The starting design was a 115-residue nanobody set against an alpha/beta superfamily hydrolase from Natrarchaeobaculum sulfurireducens, possibly a single domain of that protein.

Target: MGYFGSSTGAAAALRAATHLQDDVAAVVSRGGRVDLASEVLEDVRAKTLFVVGGADSQVLALNREAAMRLSCEHDVHVVKDAGHRFEGPGELEEVADVATTWFAEAMT

Starting nanobody: QVQLVESGGGLVQAGGSLRLSCAASGFTVSIYPMAWYRQAPGKEREWVAAILFGSGSTKYADSVKGRFTISRDNAKNTVYLQMNSLKPEDTAVYYCYVVLYRAYWGQGTQVTVSA

The predicted pose of the binder on its target:
Amino acid sequence: MGYFGSSTGAAAALRAATHLQDDVAAVVSRGGRVDLASEVLEDVRAKTLFVVGGADSQVLALNREAAMRLSCEHDVHVVKDAGHRFEGPGELEEVADVATTWFAEAMT
Amino acid sequence: QVQLVESGGGLVQAGGSLRLSCAASGFTVSIYPMAWYRQAPGKEREWVAAILFGSGSTKYADSVKGRFTISRDNAKNTVYLQMNSLKPEDTAVYYCYVVLYRAYWGQGTQVTVSA
Repeated sequence: MGYFGSSTGAAAALRAATHLQDDVAAVVSRGGRVDLASEVLEDVRAKTLFVVGGADSQVLALNREAAMRLSCEHDVHVVKDAGHRFEGPGELEEVADVATTWFAEAMT
Repeated sequence: QVQLVESGGGLVQAGGSLRLSCAASGFTVSIYPMAWYRQAPGKEREWVAAILFGSGSTKYADSVKGRFTISRDNAKNTVYLQMNSLKPEDTAVYYCYVVLYRAYWGQGTQVTVSA
């Protein structure tokens, strides 16, 4: 199973993944307030991807700091020039593409 | 091109000290948070220490707090991990880590602590 969350929903997905460790293969966060799950980041076992906008400066900084607390397999993908809501041309498509690839690799 | 090169690992007796270095190229260490991770045989990779950009505020895993110190030298574009009072449990490959537009890892340096 895989979780996808945005904003504060990303923190909820990360917390839920720690309660269902072996049942959740992957988590993807989009523009997530992953810092709100900071106390459980080291406990996440699911393969975790943080997708964040390059122009979303505060959230980007929070995602960079949170990523270095993850012990699971993980990556960060910065969508160039994207804001918090990914409203620019092609931005949501890029999010969907990287998330789909991440889930596909995690469930093989 | 972004590159992280770790050095300074080796074999040391329990109670000893080592200093690891992470030489960075392709970006400036002072403007990004950076971290050290380690992976012991048969275990998952775990974070060890982080240094935040700006103030240079530092954070440590509970298992190393008080024994390890992360620092950086901006003139050399290098991050360090000073490891004191080493224990056999500290035996691992140590990795330097940064997030730019994605996560970058070094190739690792082996630290072995004998009893």

The nanobody, numbered sequentially rather than by an antibody scheme, sat across a target helix and the neighbouring strand. Its P33, A35, Y37, A50 and Y97 gathered around the target's M68, while its CDR3 ran along the strand, making backbone hydrogen bonds to the target's D75 and V78 and to R64 on the helix. From the framework, W47 lay against the target's E42 and R69, and W105 against H74.

Every structure and effect on binding described here was computed, not measured. Each trial mutated the best design so far, called the reference.

## Trial 1: position 35

The first mutation was A to Q at position 35 in CDR1, where the alanine rested against the target's M68. The predicted hold became far looser, and the variant could not be placed with confidence. A long polar side chain probably had no room beside the methionine.

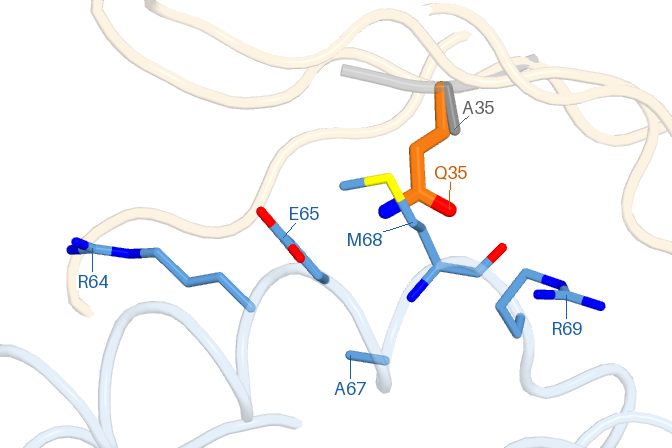
A to Q at position 35, laid onto the reference pose near target R64, E65, A67, M68 and R69, with the old side chain gray, the new one orange and target residues blue. Dashes in these pictures mark polar contacts in a single prediction; the description keeps to bonds found in a majority of the models.

## Trial 2: position 100

The binder's L100, in CDR3, hydrogen-bonded through its backbone to the target's R64. With L to W at position 100, binding was predicted to weaken. The backbone bond survived, so the contacts did not explain the loss; perhaps the bulky indole suited the loop poorly.

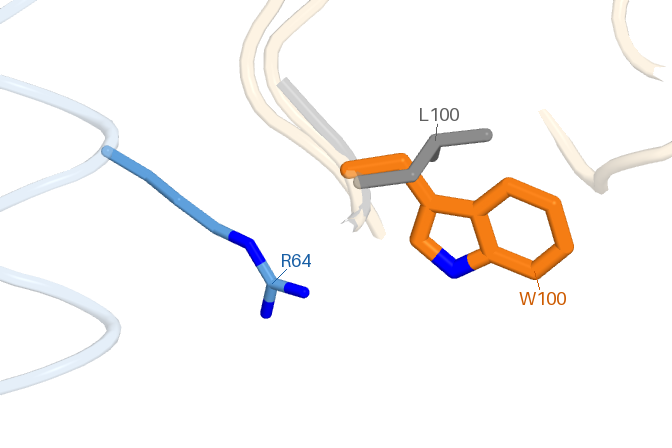
L to W at position 100, with target R64.

## Trial 3: position 97

At the base of CDR3, Y97 lay against the target's A67, M68 and H74 and hydrogen-bonded to the histidine. Y to F at position 97, placed in the reference, shifted predicted binding sharply for the worse, leaving no reliable pose. Phenylalanine lacks only the hydroxyl, which suggested that the bond to H74 mattered greatly.

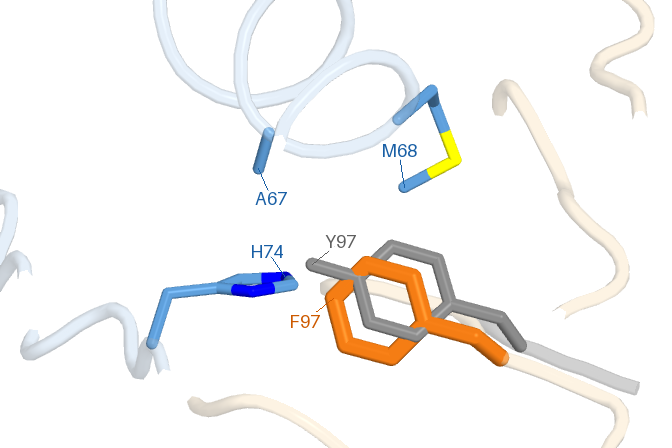
Y to F at position 97, with target A67, M68 and H74.

## Trial 4: positions 97 and 100

This trial paired Y to S at position 97 with L to K at position 100, the residues that met the target's A67, M68 and H74 and its R64, respectively. The modelled interaction lost much of its strength, and the pose was uncertain. Serine's hydroxyl probably could not reach as far as tyrosine's, and lysine may have been repelled by R64, but the two effects could not be separated.

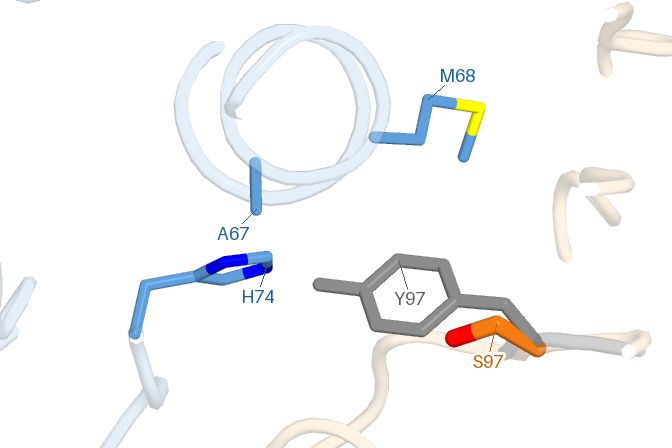
Y to S at position 97, laid onto the reference pose, with target A67, M68 and H74.

## Trial 5: position 97

Y to G at position 97 removed the side chain that met the target's A67, M68 and H74. Grafting it onto the reference greatly loosened the predicted grip, with no dependable placement. Taken with the phenylalanine, this implied a need for a hydroxyl held out on a ring.

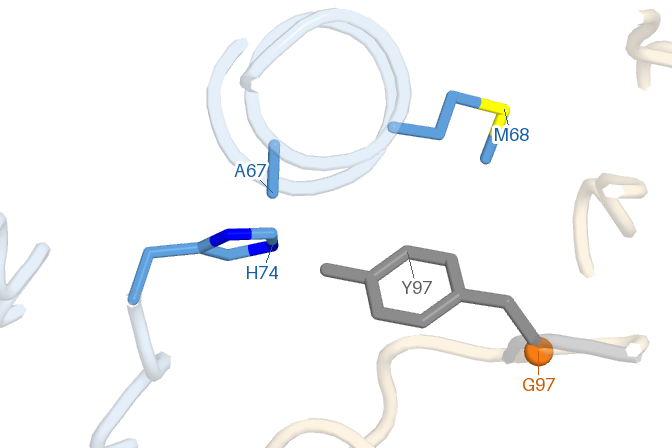
Y to G at position 97, laid onto the reference pose, with target A67, M68 and H74.

## Trial 6: positions 52 and 100

L to S at position 52 in CDR2 came with L to I at position 100. The first leucine had leaned on the target's E65, and the second bonded through its backbone to R64. The predicted hold was tighter, and this variant became the reference.

S52 now hydrogen-bonded to E65, a natural pairing for a carboxylate, and I100 kept the backbone bond. The binder's Y37 also gained contact with the target's H74, and its V99 with M68. The serine offered the more obvious explanation, but neither mutation was tested alone.

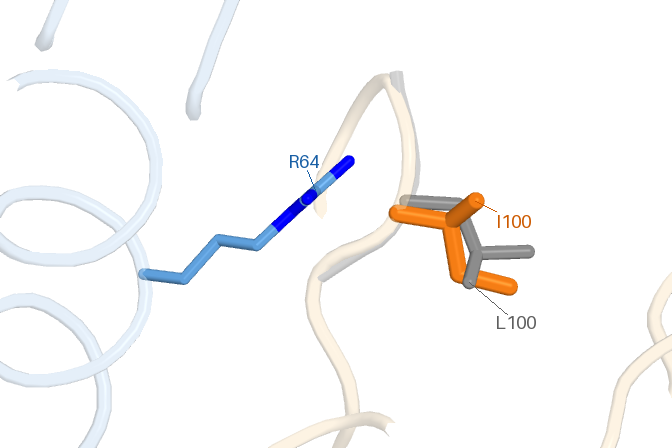
L to I at position 100, with target R64.

## Trial 7: position 33

The binder's P33, in CDR1, nestled against the target's R64, E65 and M68. With P to E at position 33, binding was predicted to weaken drastically, and no convincing pose emerged. The likely costs were an acid next to E65 and the loss of a compact, rigid ring against M68.

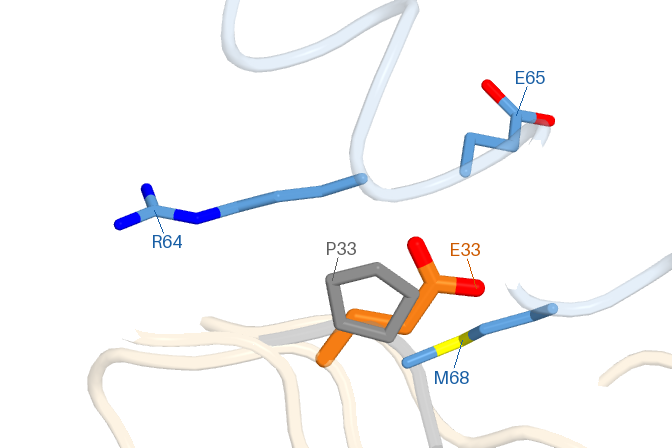
P to E at position 33, with target R64, E65 and M68.

## Trial 8: positions 98 and 102

V to Y at position 98 and R to I at position 102 were made together in CDR3. The valine had only grazed the target's M68, and the arginine its D75 and V76. The pair shifted predicted binding very unfavorably, and the complex could not be modelled confidently. Such light contacts explained little; either mutation might have disturbed the loop's shape.

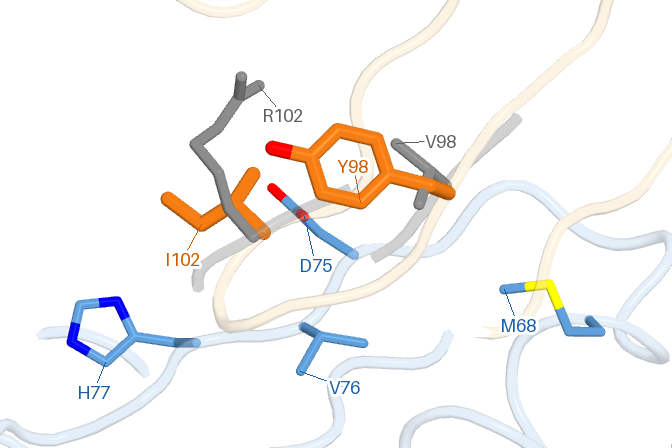
V to Y at position 98 and R to I at position 102, laid onto the reference pose, with target M68, D75, V76 and H77.

## Trial 9: position 101

In CDR3, Y101 made a backbone-to-backbone hydrogen bond with the target's V78. With Y to Q at position 101, the modelled interaction kept about the same strength, and the reference stayed. Glutamine preserved the bond and also rested against V78, suggesting that the main chain did the work here.

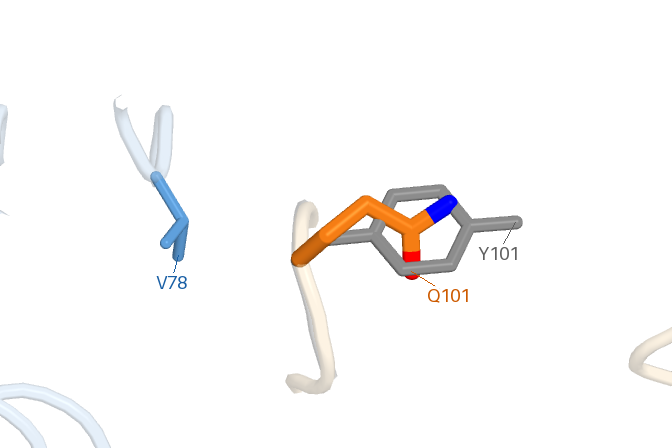
Y to Q at position 101, with target V78.

## Trial 10: position 53

The binder's F53, in CDR2, just brushed the target's E65. Grafting F to E at position 53 onto the reference left the predicted grip essentially unchanged, and the mutation was not kept. The new acid sat close to E65, and the bond from the binder's S52 to that residue disappeared. The contacts did not explain why this cost so little.

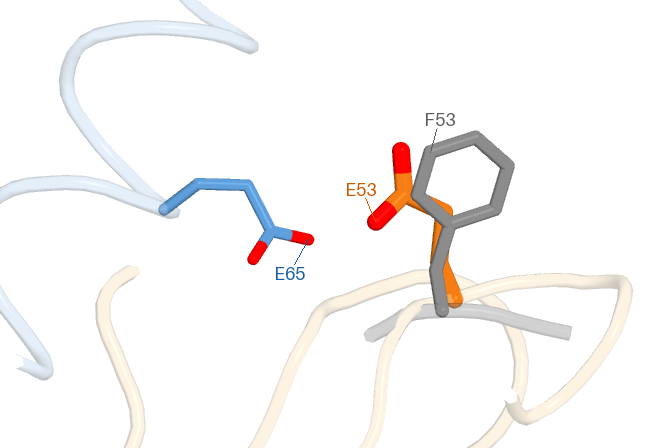
F to E at position 53, with target E65.

## Trial 11: positions 34 and 102

M to V at position 34 in CDR1 accompanied R to A at position 102. The methionine had marginal contact with the target's M68, as did the arginine with D75 and V76. The predicted hold was far looser. Those faint contacts persisted, so they offered no explanation. Both variants lacking R102 had fared badly, but each carried another mutation.

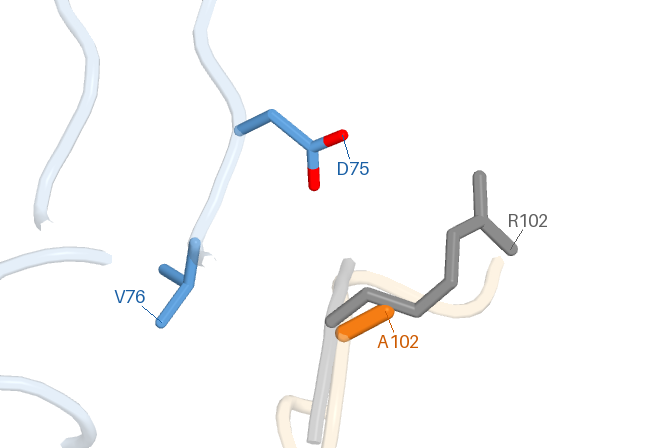
R to A at position 102, with target D75 and V76.

## Trial 12: position 33

P to D at position 33 put a short acid in place of the proline touching the target's R64, E65 and M68. Binding was predicted to weaken greatly. Of those neighbours, aspartate kept only M68. The binder's Y37 also lost the target's L70 and H74, and its W47 lost E42, despite a new salt bridge between binder K59 and target E65. The proline seemed to help seat the wider interface.

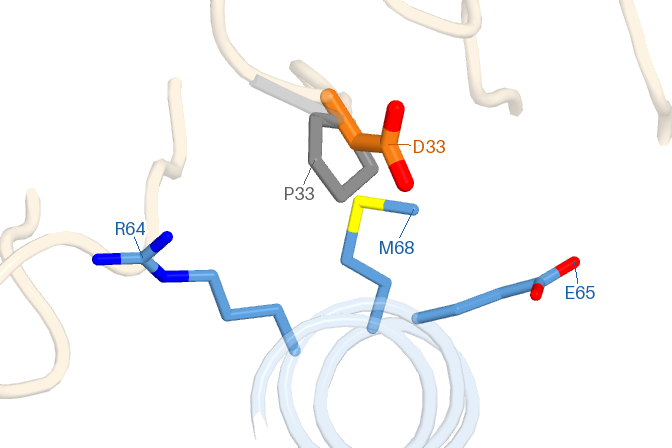
P to D at position 33, with target R64, E65 and M68.

## Trial 13: position 101

Y to H at position 101 changed the residue whose backbone paired with the target's V78. Placed in the reference, it left predicted binding about where it was, and was not carried forward. Histidine kept the pairing and touched V78, while the binder's F53 gained a backbone bond to the target's E65. Again, the side chain at 101 appeared to matter little.

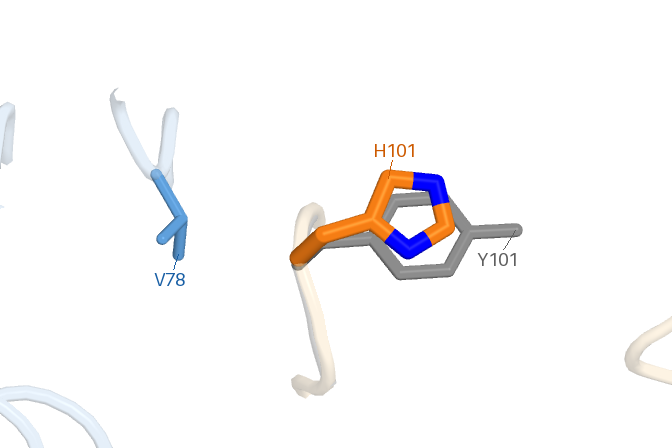
Y to H at position 101, with target V78.

## Trial 14: position 53

F to V at position 53 replaced the ring that skimmed the target's E65. The modelled interaction gained strength, and the variant became the reference. V53 made a backbone hydrogen bond to E65. That bond had appeared in trial 13 without benefit, so it was probably not the whole reason; a small, uncharged side chain may simply have let CDR2 settle better.

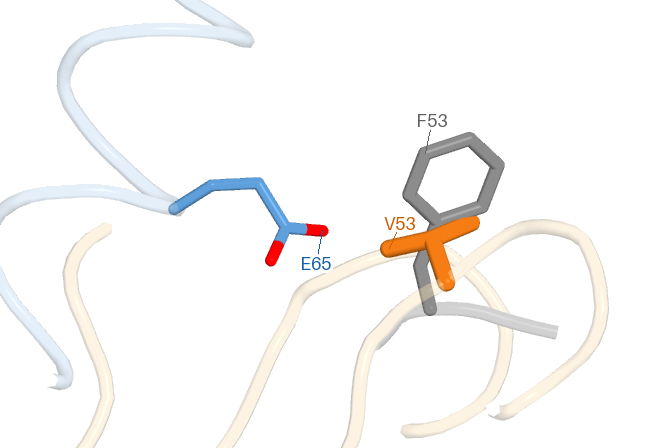
F to V at position 53, with target E65.

## Trial 15: position 101

In the new reference, Y101 both paired with the backbone of the target's V78 and leaned against that residue. Grafting on Y to D at position 101 left the predicted grip about the same, so the tyrosine stayed.

Aspartate retained only the backbone bond. The binder's Y37 and W47 gained contact with the target's M68, and its E44 formed a salt bridge with target R45, while its V53 lost the bond to E65 and its K59 lost contact with R69. These shifts may have roughly cancelled.

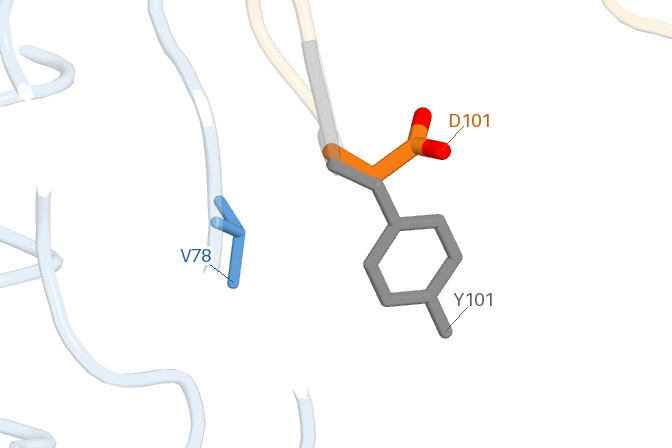
Y to D at position 101, with target V78.

## Trial 16: position 103

The mutation was A to S at position 103 in CDR3, where alanine touched the target's D75 and bonded to it through the backbone. The predicted hold was tighter, and this variant became the reference. Serine kept both contacts and added a side-chain hydrogen bond to D75, while the binder's Y97 regained contact with the target's A67. The hydroxyl probably helped by engaging the acid with little added bulk.

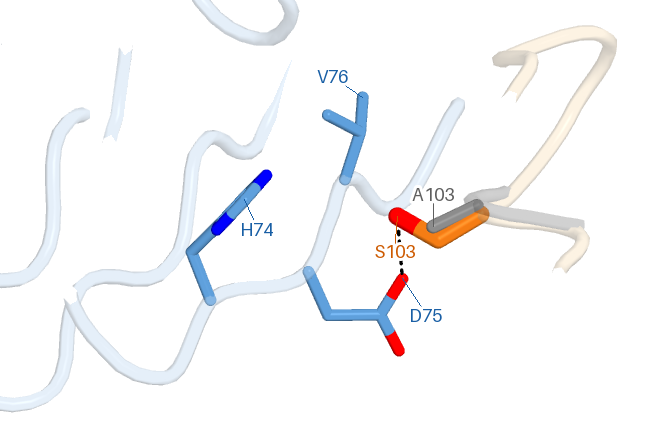
A to S at position 103, with target H74, D75 and V76.

## Trial 17: position 33

P to D at position 33 was tried in the updated reference, where the proline still met the target's R64, E65 and M68. Binding was predicted to weaken severely. Aspartate touched E65 and M68 and bonded to the backbone of E65, and the binder's W47 gained contact with M68. However, contact with R64 was lost, as were the bonds from the binder's S52 and V53 to E65. An acid here apparently disrupted the arrangement around that glutamate.

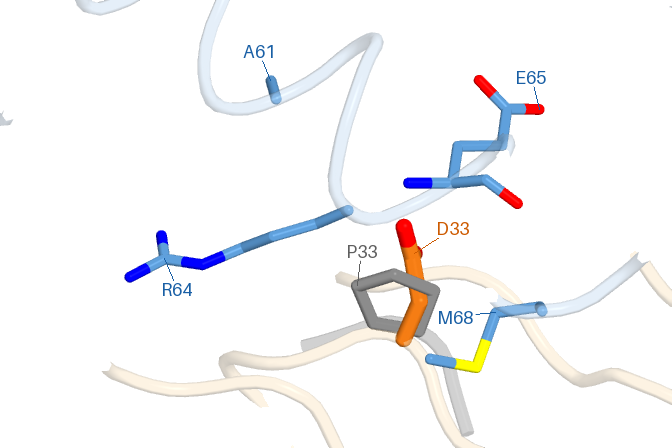
P to D at position 33, with target A61, R64, E65 and M68.

The best design overall was therefore that of trial 16, carrying L to S at position 52, F to V at position 53, L to I at position 100 and A to S at position 103. Its interface was modelled with confidence, and its predicted binding was far better than the starting design's.

Final nanobody: QVQLVESGGGLVQAGGSLRLSCAASGFTVSIYPMAWYRQAPGKEREWVAAISVGSGSTKYADSVKGRFTISRDNAKNTVYLQMNSLKPEDTAVYYCYVVIYRSYWGQGTQVTVSA

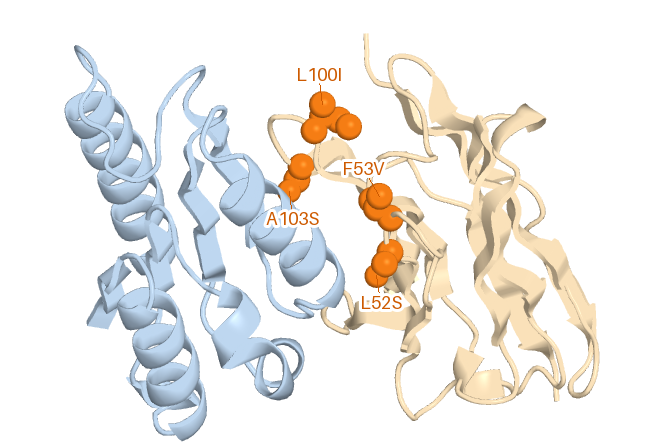
The final complex, with the target pale blue, the binder pale orange and side chains that differ from the start as orange spheres.

The predictions favored a close, largely nonpolar fit around the target's M68, with proline at binder position 33 and alanine at 35, and a tyrosine at 97 to reach the target's H74. The framework residues Y37, W47 and W105 supported this core in the models, though they were never varied. Near the target's acids, small uncharged side chains did best: serine at 103 for D75, and valine at 53 for E65, alongside a serine at 52 whose benefit could not be separated from that of isoleucine at 100. Positions 99 to 101 held the target's R64 and V78 largely through the backbone, and 101 accepted varied side chains.

The predictions argued against acids at 33, glutamine at 35, tryptophan at 100 and removal of the tyrosine's hydroxyl at 97. They also advised caution at 34, 98 and 102, where paired mutations were costly although the original residues scarcely met the target.